# Shaping a minibinder against restriction endonuclease subunit S

Our target was a bacterial restriction endonuclease subunit S, possibly just one domain of it: MDALTTPLPKDWQKVRLGDIAEIKRGVRITKNELDVFGKYPVVSGGVGFLGYTNNFNRYENTITIAQYGTAGYVNFQKNKFWANDVCFCVYPNKDVIKNIFLYYFLKVN

We started from this 70-residue minibinder: ELDIRNIDVRVALSPDGRLRFRAPPNSSNFRRLSREELEEILAEGRAVAAKYGGELWVLPDGIVVFSYPR

This is the structural model for those sequences.
Amino acid sequence: MDALTTPLPKDWQKVRLGDIAEIKRGVRITKNELDVFGKYPVVSGGVGFLGYTNNFNRYENTITIAQYGTAGYVNFQKNKFWANDVCFCVYPNKDVIKNIFLYYFLKVN
Amino acid sequence: ELDIRNIDVRVALSPDGRLRFRAPPNSSNFRRLSREELEEILAEGRAVAAKYGGELWVLPDGIVVFSYPR
């Protein structure tokens, strides 16, 4: 159990994730647009990539939440990729929180 | 269905001017990690926090709190 280095605050404010980050939905890709030899992975609703394609619509170092059913799968994309329509990209406000910190916060909680 | 924009996040300003973040109690928005997965992710998160002068705590009820410089 980690020791606290400072006292915990008592006055927590409730905010929504959408208040501290932009949420951008992916764009539907069709089966005809997939290419097994494509450069860029397609991030969709599953744990792994749906496939590959020759175009990207999102840049590296991006938080993704794949929405499948009632739960999300949180990941961090280190390379350019295509976000499918069940994948949401999360772009935190840099004045509030760094993207890599928000990723770990979302992943563990 | 999961409404990502409306995920509840708790934020507080500490006396030293840092922002702190936590989930509300009993939050269950994402796929739960196994104990081994959680320990690995927490170790990674602590390393990142230390690199940037931040901190990570695990509260007695299991809620994880992050503290960051801006």

Let me walk you around the site. In the starting model, the binder's first strand paired with the target strand around Gln13 and Val15, while its opening loop lay against target Ile23, Ile65 and Phe88. Its helix and sheet met a target helix bearing Phe101, Tyr104, Phe105 and Val108.

Every structure and binding outcome here was computed, and none was measured. Each variant was made from the best binder so far, which I'll call the working design, and compared with it.

## The opening loop and the outer strands

We began with Arg5→Ser. The binder's arginine lay against target Ile23 and hydrogen-bonded to its backbone. Carrying serine, the binder was predicted to be about as strong as the working design, so arginine stayed. The Ile23 contacts vanished, but backbone bonds to target Leu17 and Gly18 survived, suggesting that the main chain mattered more here.

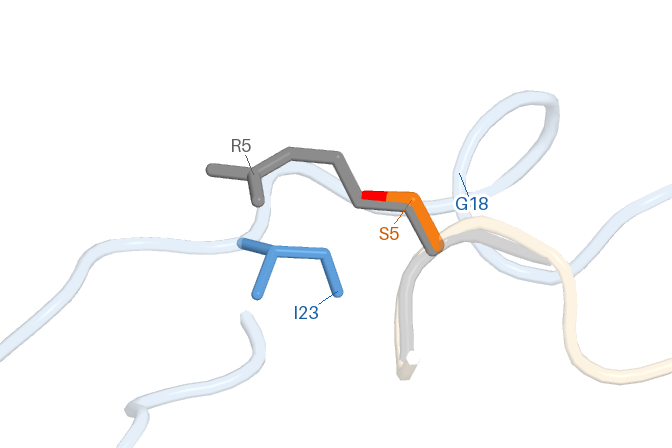
Arg5→Ser is shown with the old side chain in gray, the new one in orange, and target Gly18 and Ile23 in blue. Dashes in these pictures mark polar contacts in a single prediction; the description keeps to bonds found in a majority of the models.

Next it was Glu55→Leu, in the third strand, where glutamate only grazed target Thr5 and Thr6. The resulting binder was modelled as about equally tight, and was set aside. Leucine reached target Ala3, but that contact near the chain's end apparently added little.

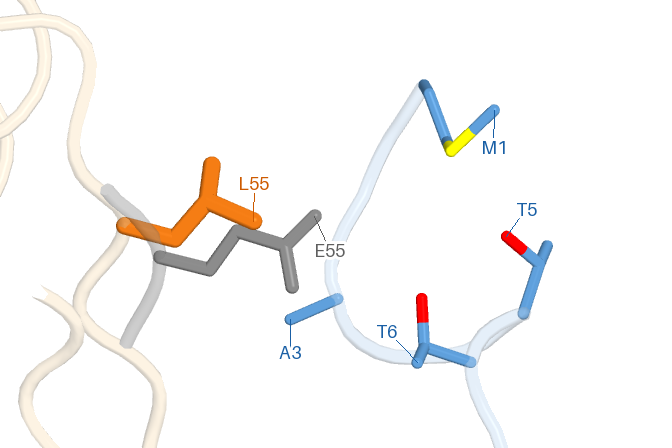
Glu55→Leu is shown beside target Met1, Ala3, Thr5 and Thr6.

Tyr68→Asp removed a fourth-strand ring that rested on target Ile97 and Phe101. Given this mutation, the binder was expected to bind much as before, and tyrosine remained. Aspartate met target Lys98 instead, where opposite charges may have offset the lost packing.

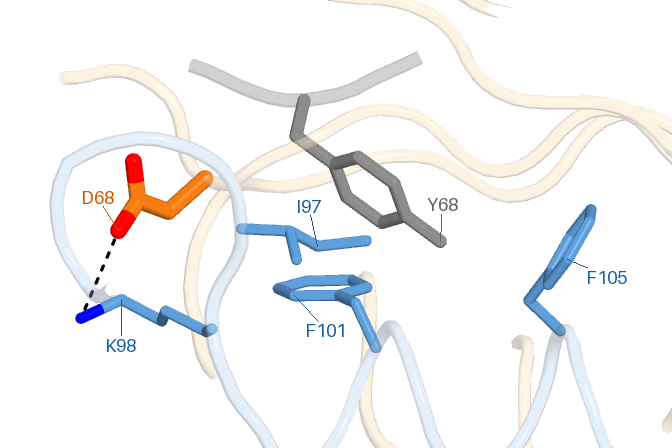
Tyr68→Asp is shown with target Ile97, Lys98, Phe101 and Phe105.

## The helix, the second strand and the loop between them

In the binder's helix, Gly45→Ala replaced a residue that scarcely reached target Tyr104. With it applied, predicted binding went up, and this became the working design. The new methyl group sat against Tyr104, probably filling a small gap. Alanine also favors a helix more than glycine does.

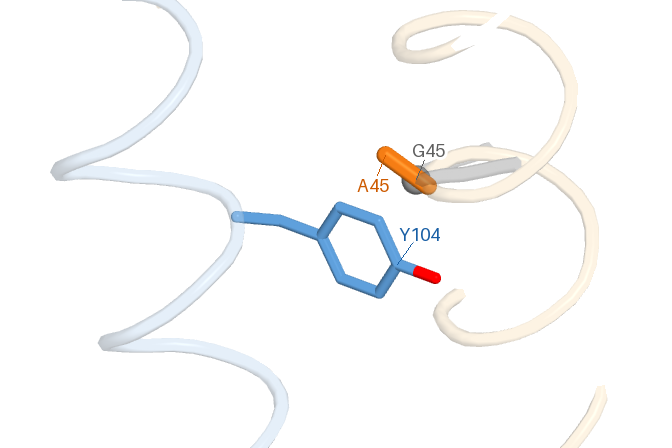
Gly45→Ala is shown next to target Tyr104.

Then came Arg20→His + Glu44→Asp. The second-strand arginine touched target Pro9 and Trp12 and bonded to the backbone of Pro7, while the helix glutamate hydrogen-bonded to target Tyr104. The thing to know about this pair is that it left the predicted interaction about where it was, and it was not kept. Both hydrogen bonds went while both positions kept their packing, so those bonds may have been dispensable.

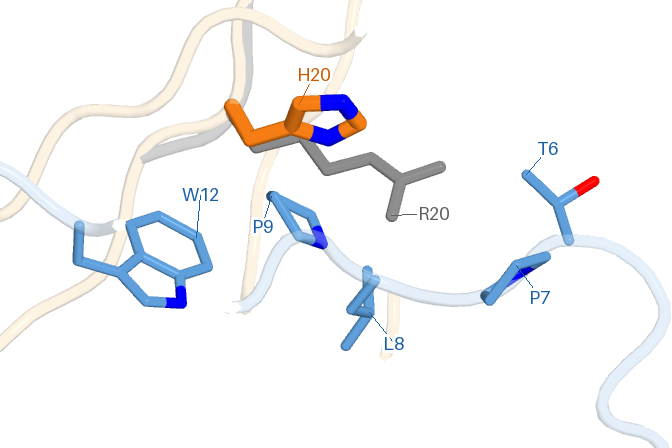
Arg20→His is shown with target Thr6, Pro7, Leu8, Pro9 and Trp12.

Ala23→Leu + Leu33→Val altered the connecting loop, where alanine touched target Asn109 and leucine touched target Lys107. Together they rendered the binder about equally potent in the prediction, and neither was carried forward. The new leucine also reached target Phe105, and valine still met Lys107. Either both mutations mattered little or their effects cancelled.

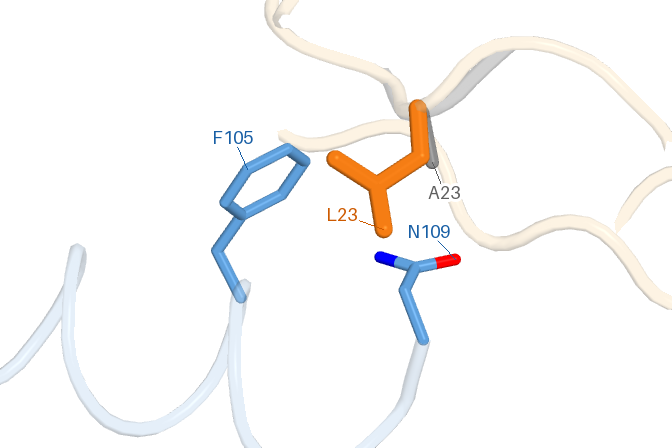
Ala23→Leu is shown beside target Phe105 and Asn109.

Leu33→Glu put a charge in place of that same leucine against target Lys107. Carrying it, the binder was predicted to be weaker, so leucine stayed. Despite its opposite charge, glutamate hardly met the lysine, and binder Asn29 and Arg31 lost their backbone bonds to target Gly72. This spot seemed to prefer a nonpolar group, leucine or valine, along the lysine's hydrocarbon stem.

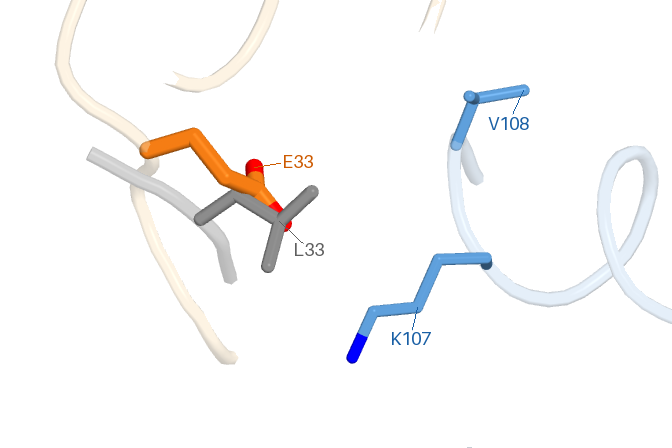
Leu33→Glu is shown with target Lys107 and Val108.

## The paired strand and the end of the helix

Now it was Val11→Leu, in the first strand, where valine made a backbone bond to target Gln13. The result was a tighter binder in the model, and it became the working design. Leucine preserved that bond and reached target Val15, while binder Arg31 no longer sat near the like charge of target Lys107. The longer nonpolar side chain plausibly fitted better.

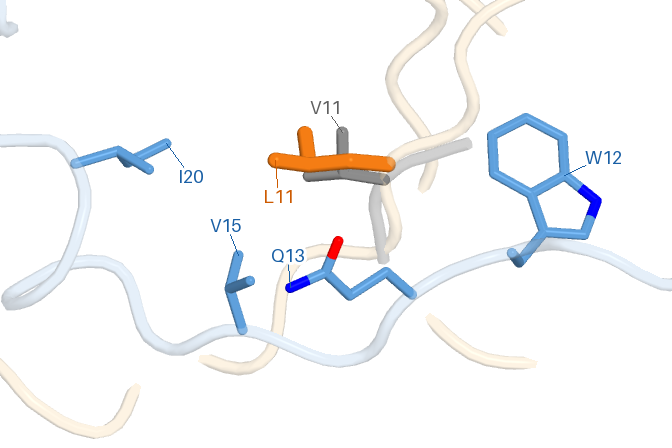
Val11→Leu is shown among target Trp12, Gln13, Val15 and Ile20.

Tyr52→Phe + Ile63→Val trimmed a helix tyrosine lying on target Lys98 and Phe101, and a fourth-strand isoleucine that just brushed target Asn109. Given both, the binder was expected to bind worse, and the pair was dropped. Each position kept its partners, so the local contacts offered no explanation, although binder Arg31 was again near target Lys107.

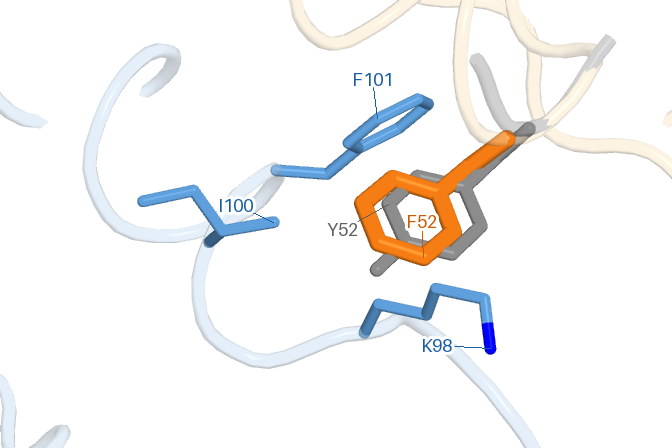
Tyr52→Phe is shown with target Lys98, Ile100 and Phe101.

Asp8→Ile + Tyr52→Phe combined that helix mutation with one in the first strand, where aspartate lay against target Lys14. With these applied, computed binding went down, and the working design stood. Both positions again held their partners, though binder Val9 lost its packing on target Val15. Removing a negative charge beside Lys14 might have hurt. The tyrosine's hydroxyl was also a suspect, being absent from both pairs, but no variant isolated it.

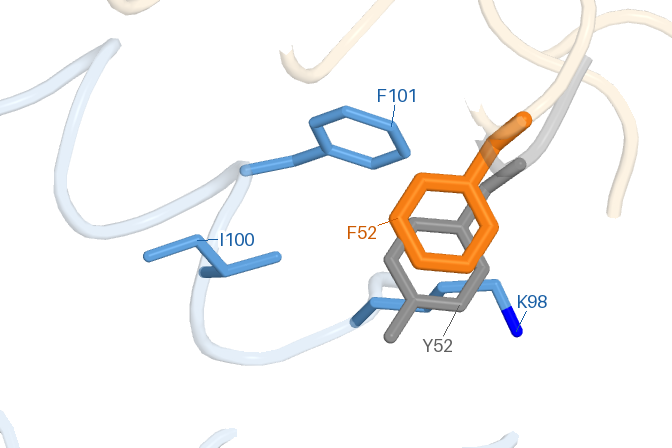
Tyr52→Phe is shown in this variant beside target Lys98, Ile100 and Phe101.

Arg5→Lys + Arg10→Ile replaced the loop arginine at target Gly18 and Ile23, and a first-strand arginine lying on target Trp12 and Lys14. What to know here is that the pair strengthened the predicted interaction, and both entered the working design. Isoleucine kept the old partners and added target Leu8. Lysine still touched Ile23, losing the hydrogen bond there while making a backbone bond to target Leu17. Branched isoleucine suits a strand and removed a positive charge near Lys14, which might have helped, but we can't divide the credit.

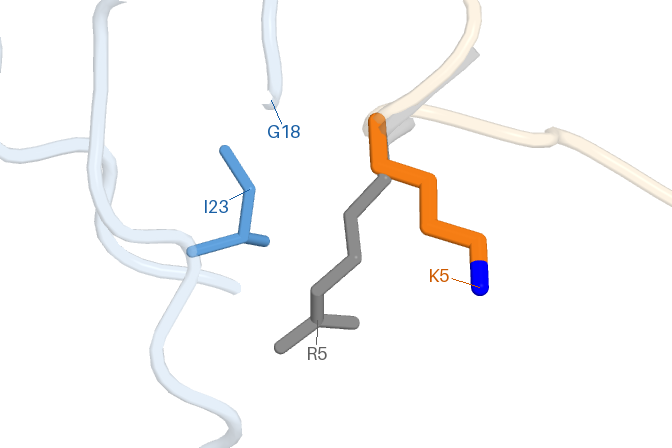
Arg5→Lys is shown next to target Gly18 and Ile23.

Leu11→Gln took us back to the first-strand leucine, which by now rested on target Gln13 rather than Val15. Glutamine rendered the binder less potent in the prediction and was discarded. It kept the backbone bond and reached Val15, but binder Leu19 came away from target Ile97, and binder Phe21 from target Phe101. A polar amide may have unsettled this nonpolar neighborhood.

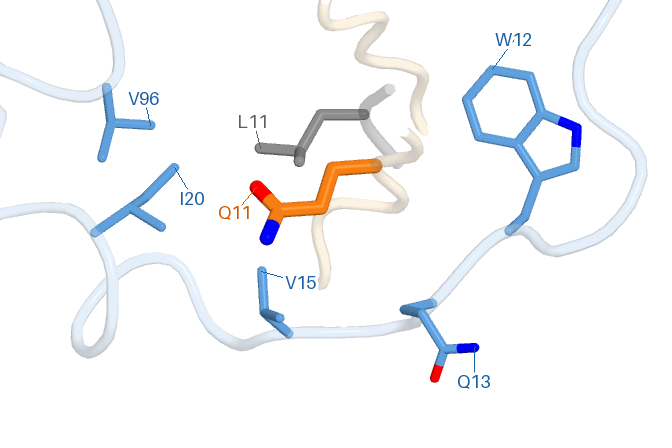
Leu11→Gln is shown among target Trp12, Gln13, Val15, Ile20 and Val96.

Leu11→Tyr swapped the same leucine on target Gln13 for a ring. Carrying tyrosine, the binder was predicted to be far weaker, and leucine stayed. Tyrosine added a hydrogen bond to Gln13 and touched target Val15, yet binder Leu19 and Phe21 lost the same contacts as with glutamine. So reaching Val15 was not enough. I'd infer that this position preferred a medium-sized aliphatic side chain that let its neighbors settle.

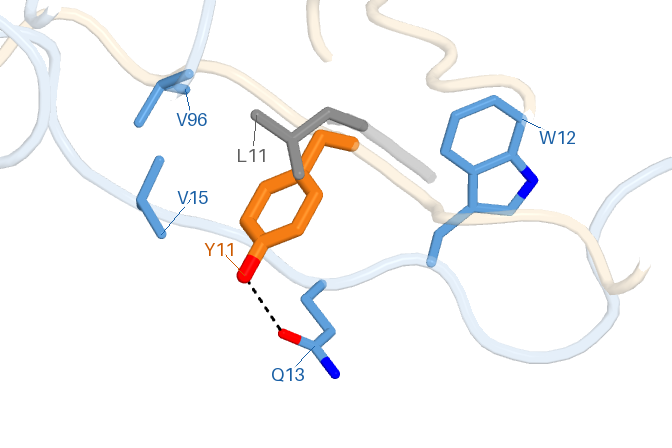
Leu11→Tyr is shown with target Trp12, Gln13, Val15 and Val96.

## The face of the sheet and the opening loop

It was then the turn of Tyr68→Phe. In the working design, this tyrosine now lay on target Lys98 and Phe101 and hydrogen-bonded to the Lys98 backbone. The resulting binder was modelled as far looser, and was not kept. Phenylalanine lacked that bond and sat on target Ile97 and Phe101, while binder Ala49 lost touch with Phe101. Remember that aspartate had been tolerated here, but in an earlier design without the bond. The hydroxyl's value probably depended on the surrounding interface.

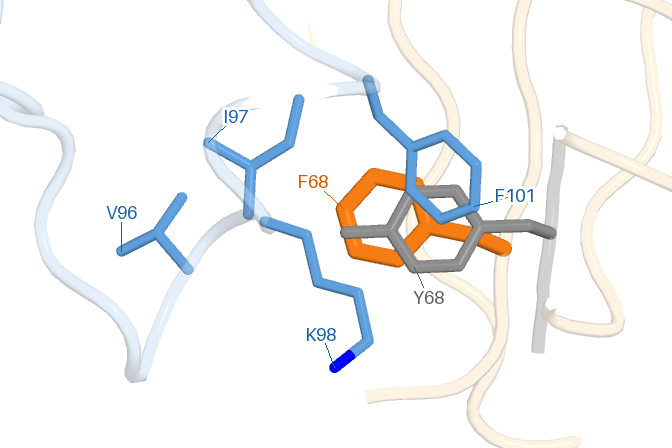
Tyr68→Phe is shown beside target Val96, Ile97, Lys98 and Phe101.

Phe21→Asp replaced a second-strand ring nestled among target Ile97, Phe101 and Phe105. Given aspartate, the binder was expected to bind far worse, so phenylalanine remained. Of those three contacts, only Phe105 survived. The likely costs were lost packing and a charge placed in an oily cluster.

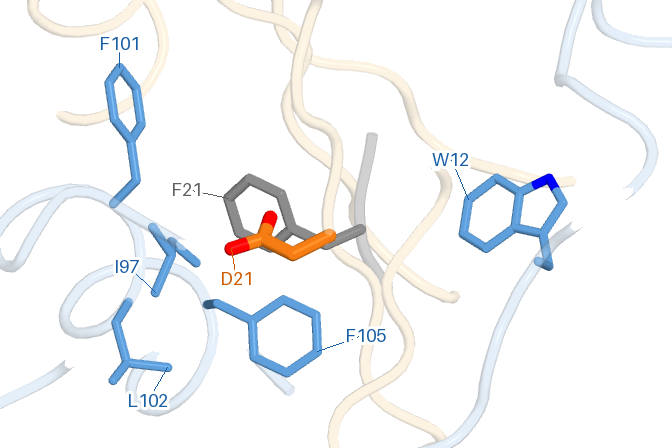
Phe21→Asp is shown among target Trp12, Ile97, Phe101, Leu102 and Phe105.

In the opening loop, Ile4→Arg changed the residue resting on target Ile23, Ile65 and Phe88. With it applied, predicted binding fell sharply, and isoleucine stayed. Arginine still met Ile23 and Phe88 but lost Ile65, and its long, charged side chain presumably suited this hydrophobic patch poorly.

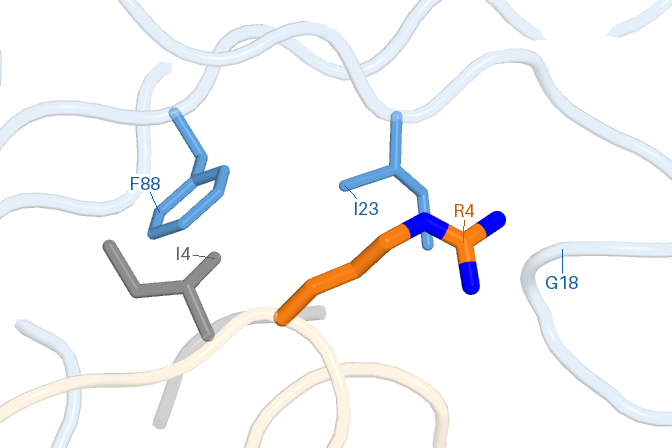
Ile4→Arg is shown near target Gly18, Ile23 and Phe88, with the old binder laid onto the new pose.

## The whole interface

The best design carried Arg5→Lys + Arg10→Ile + Val11→Leu + Gly45→Ala. It was predicted to bind far better than the starting binder, and its interface was modelled with confidence.

Here is its sequence: ELDIKNIDVILALSPDGRLRFRAPPNSSNFRRLSREELEEILAEARAVAAKYGGELWVLPDGIVVFSYPR

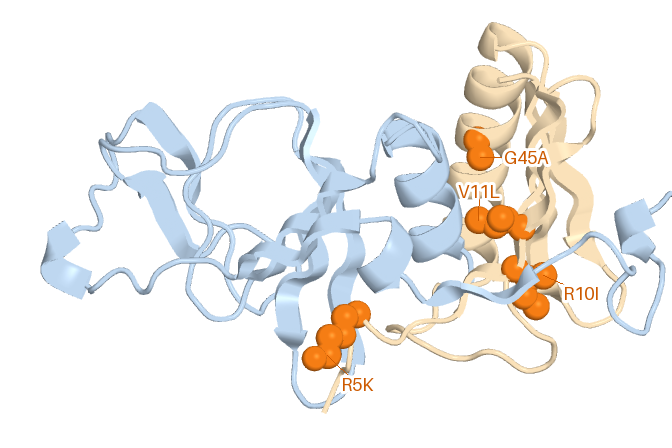
The final complex is shown with the target in pale blue, the binder in pale orange, and side chains that differ from the start as orange spheres.

So what did this target want? The predictions favored backbone pairing along target Gln13 to Gly18, supported by hydrophobic anchors: binder Ile4 on target Ile23, Ile65 and Phe88, and binder Phe21 among target Ile97, Phe101 and Phe105. On the binder, they also favored leucine at 11, alanine at 45 against target Tyr104, a nonpolar residue at 33 and, in the final setting, tyrosine at 68 bonded to the backbone of target Lys98. Binder Lys5 and Ile10 were favored as a pair, and keeping its Asp8, Tyr52 and Ile63 looked prudent.

The predictions went against arginine at binder position 4, acidic residues at 21 and 33, and polar or bulky aromatic residues at 11. An added contact or hydrogen bond was no guarantee of better predicted binding, which seemed to depend more on side chains that fitted without disturbing the packing around them.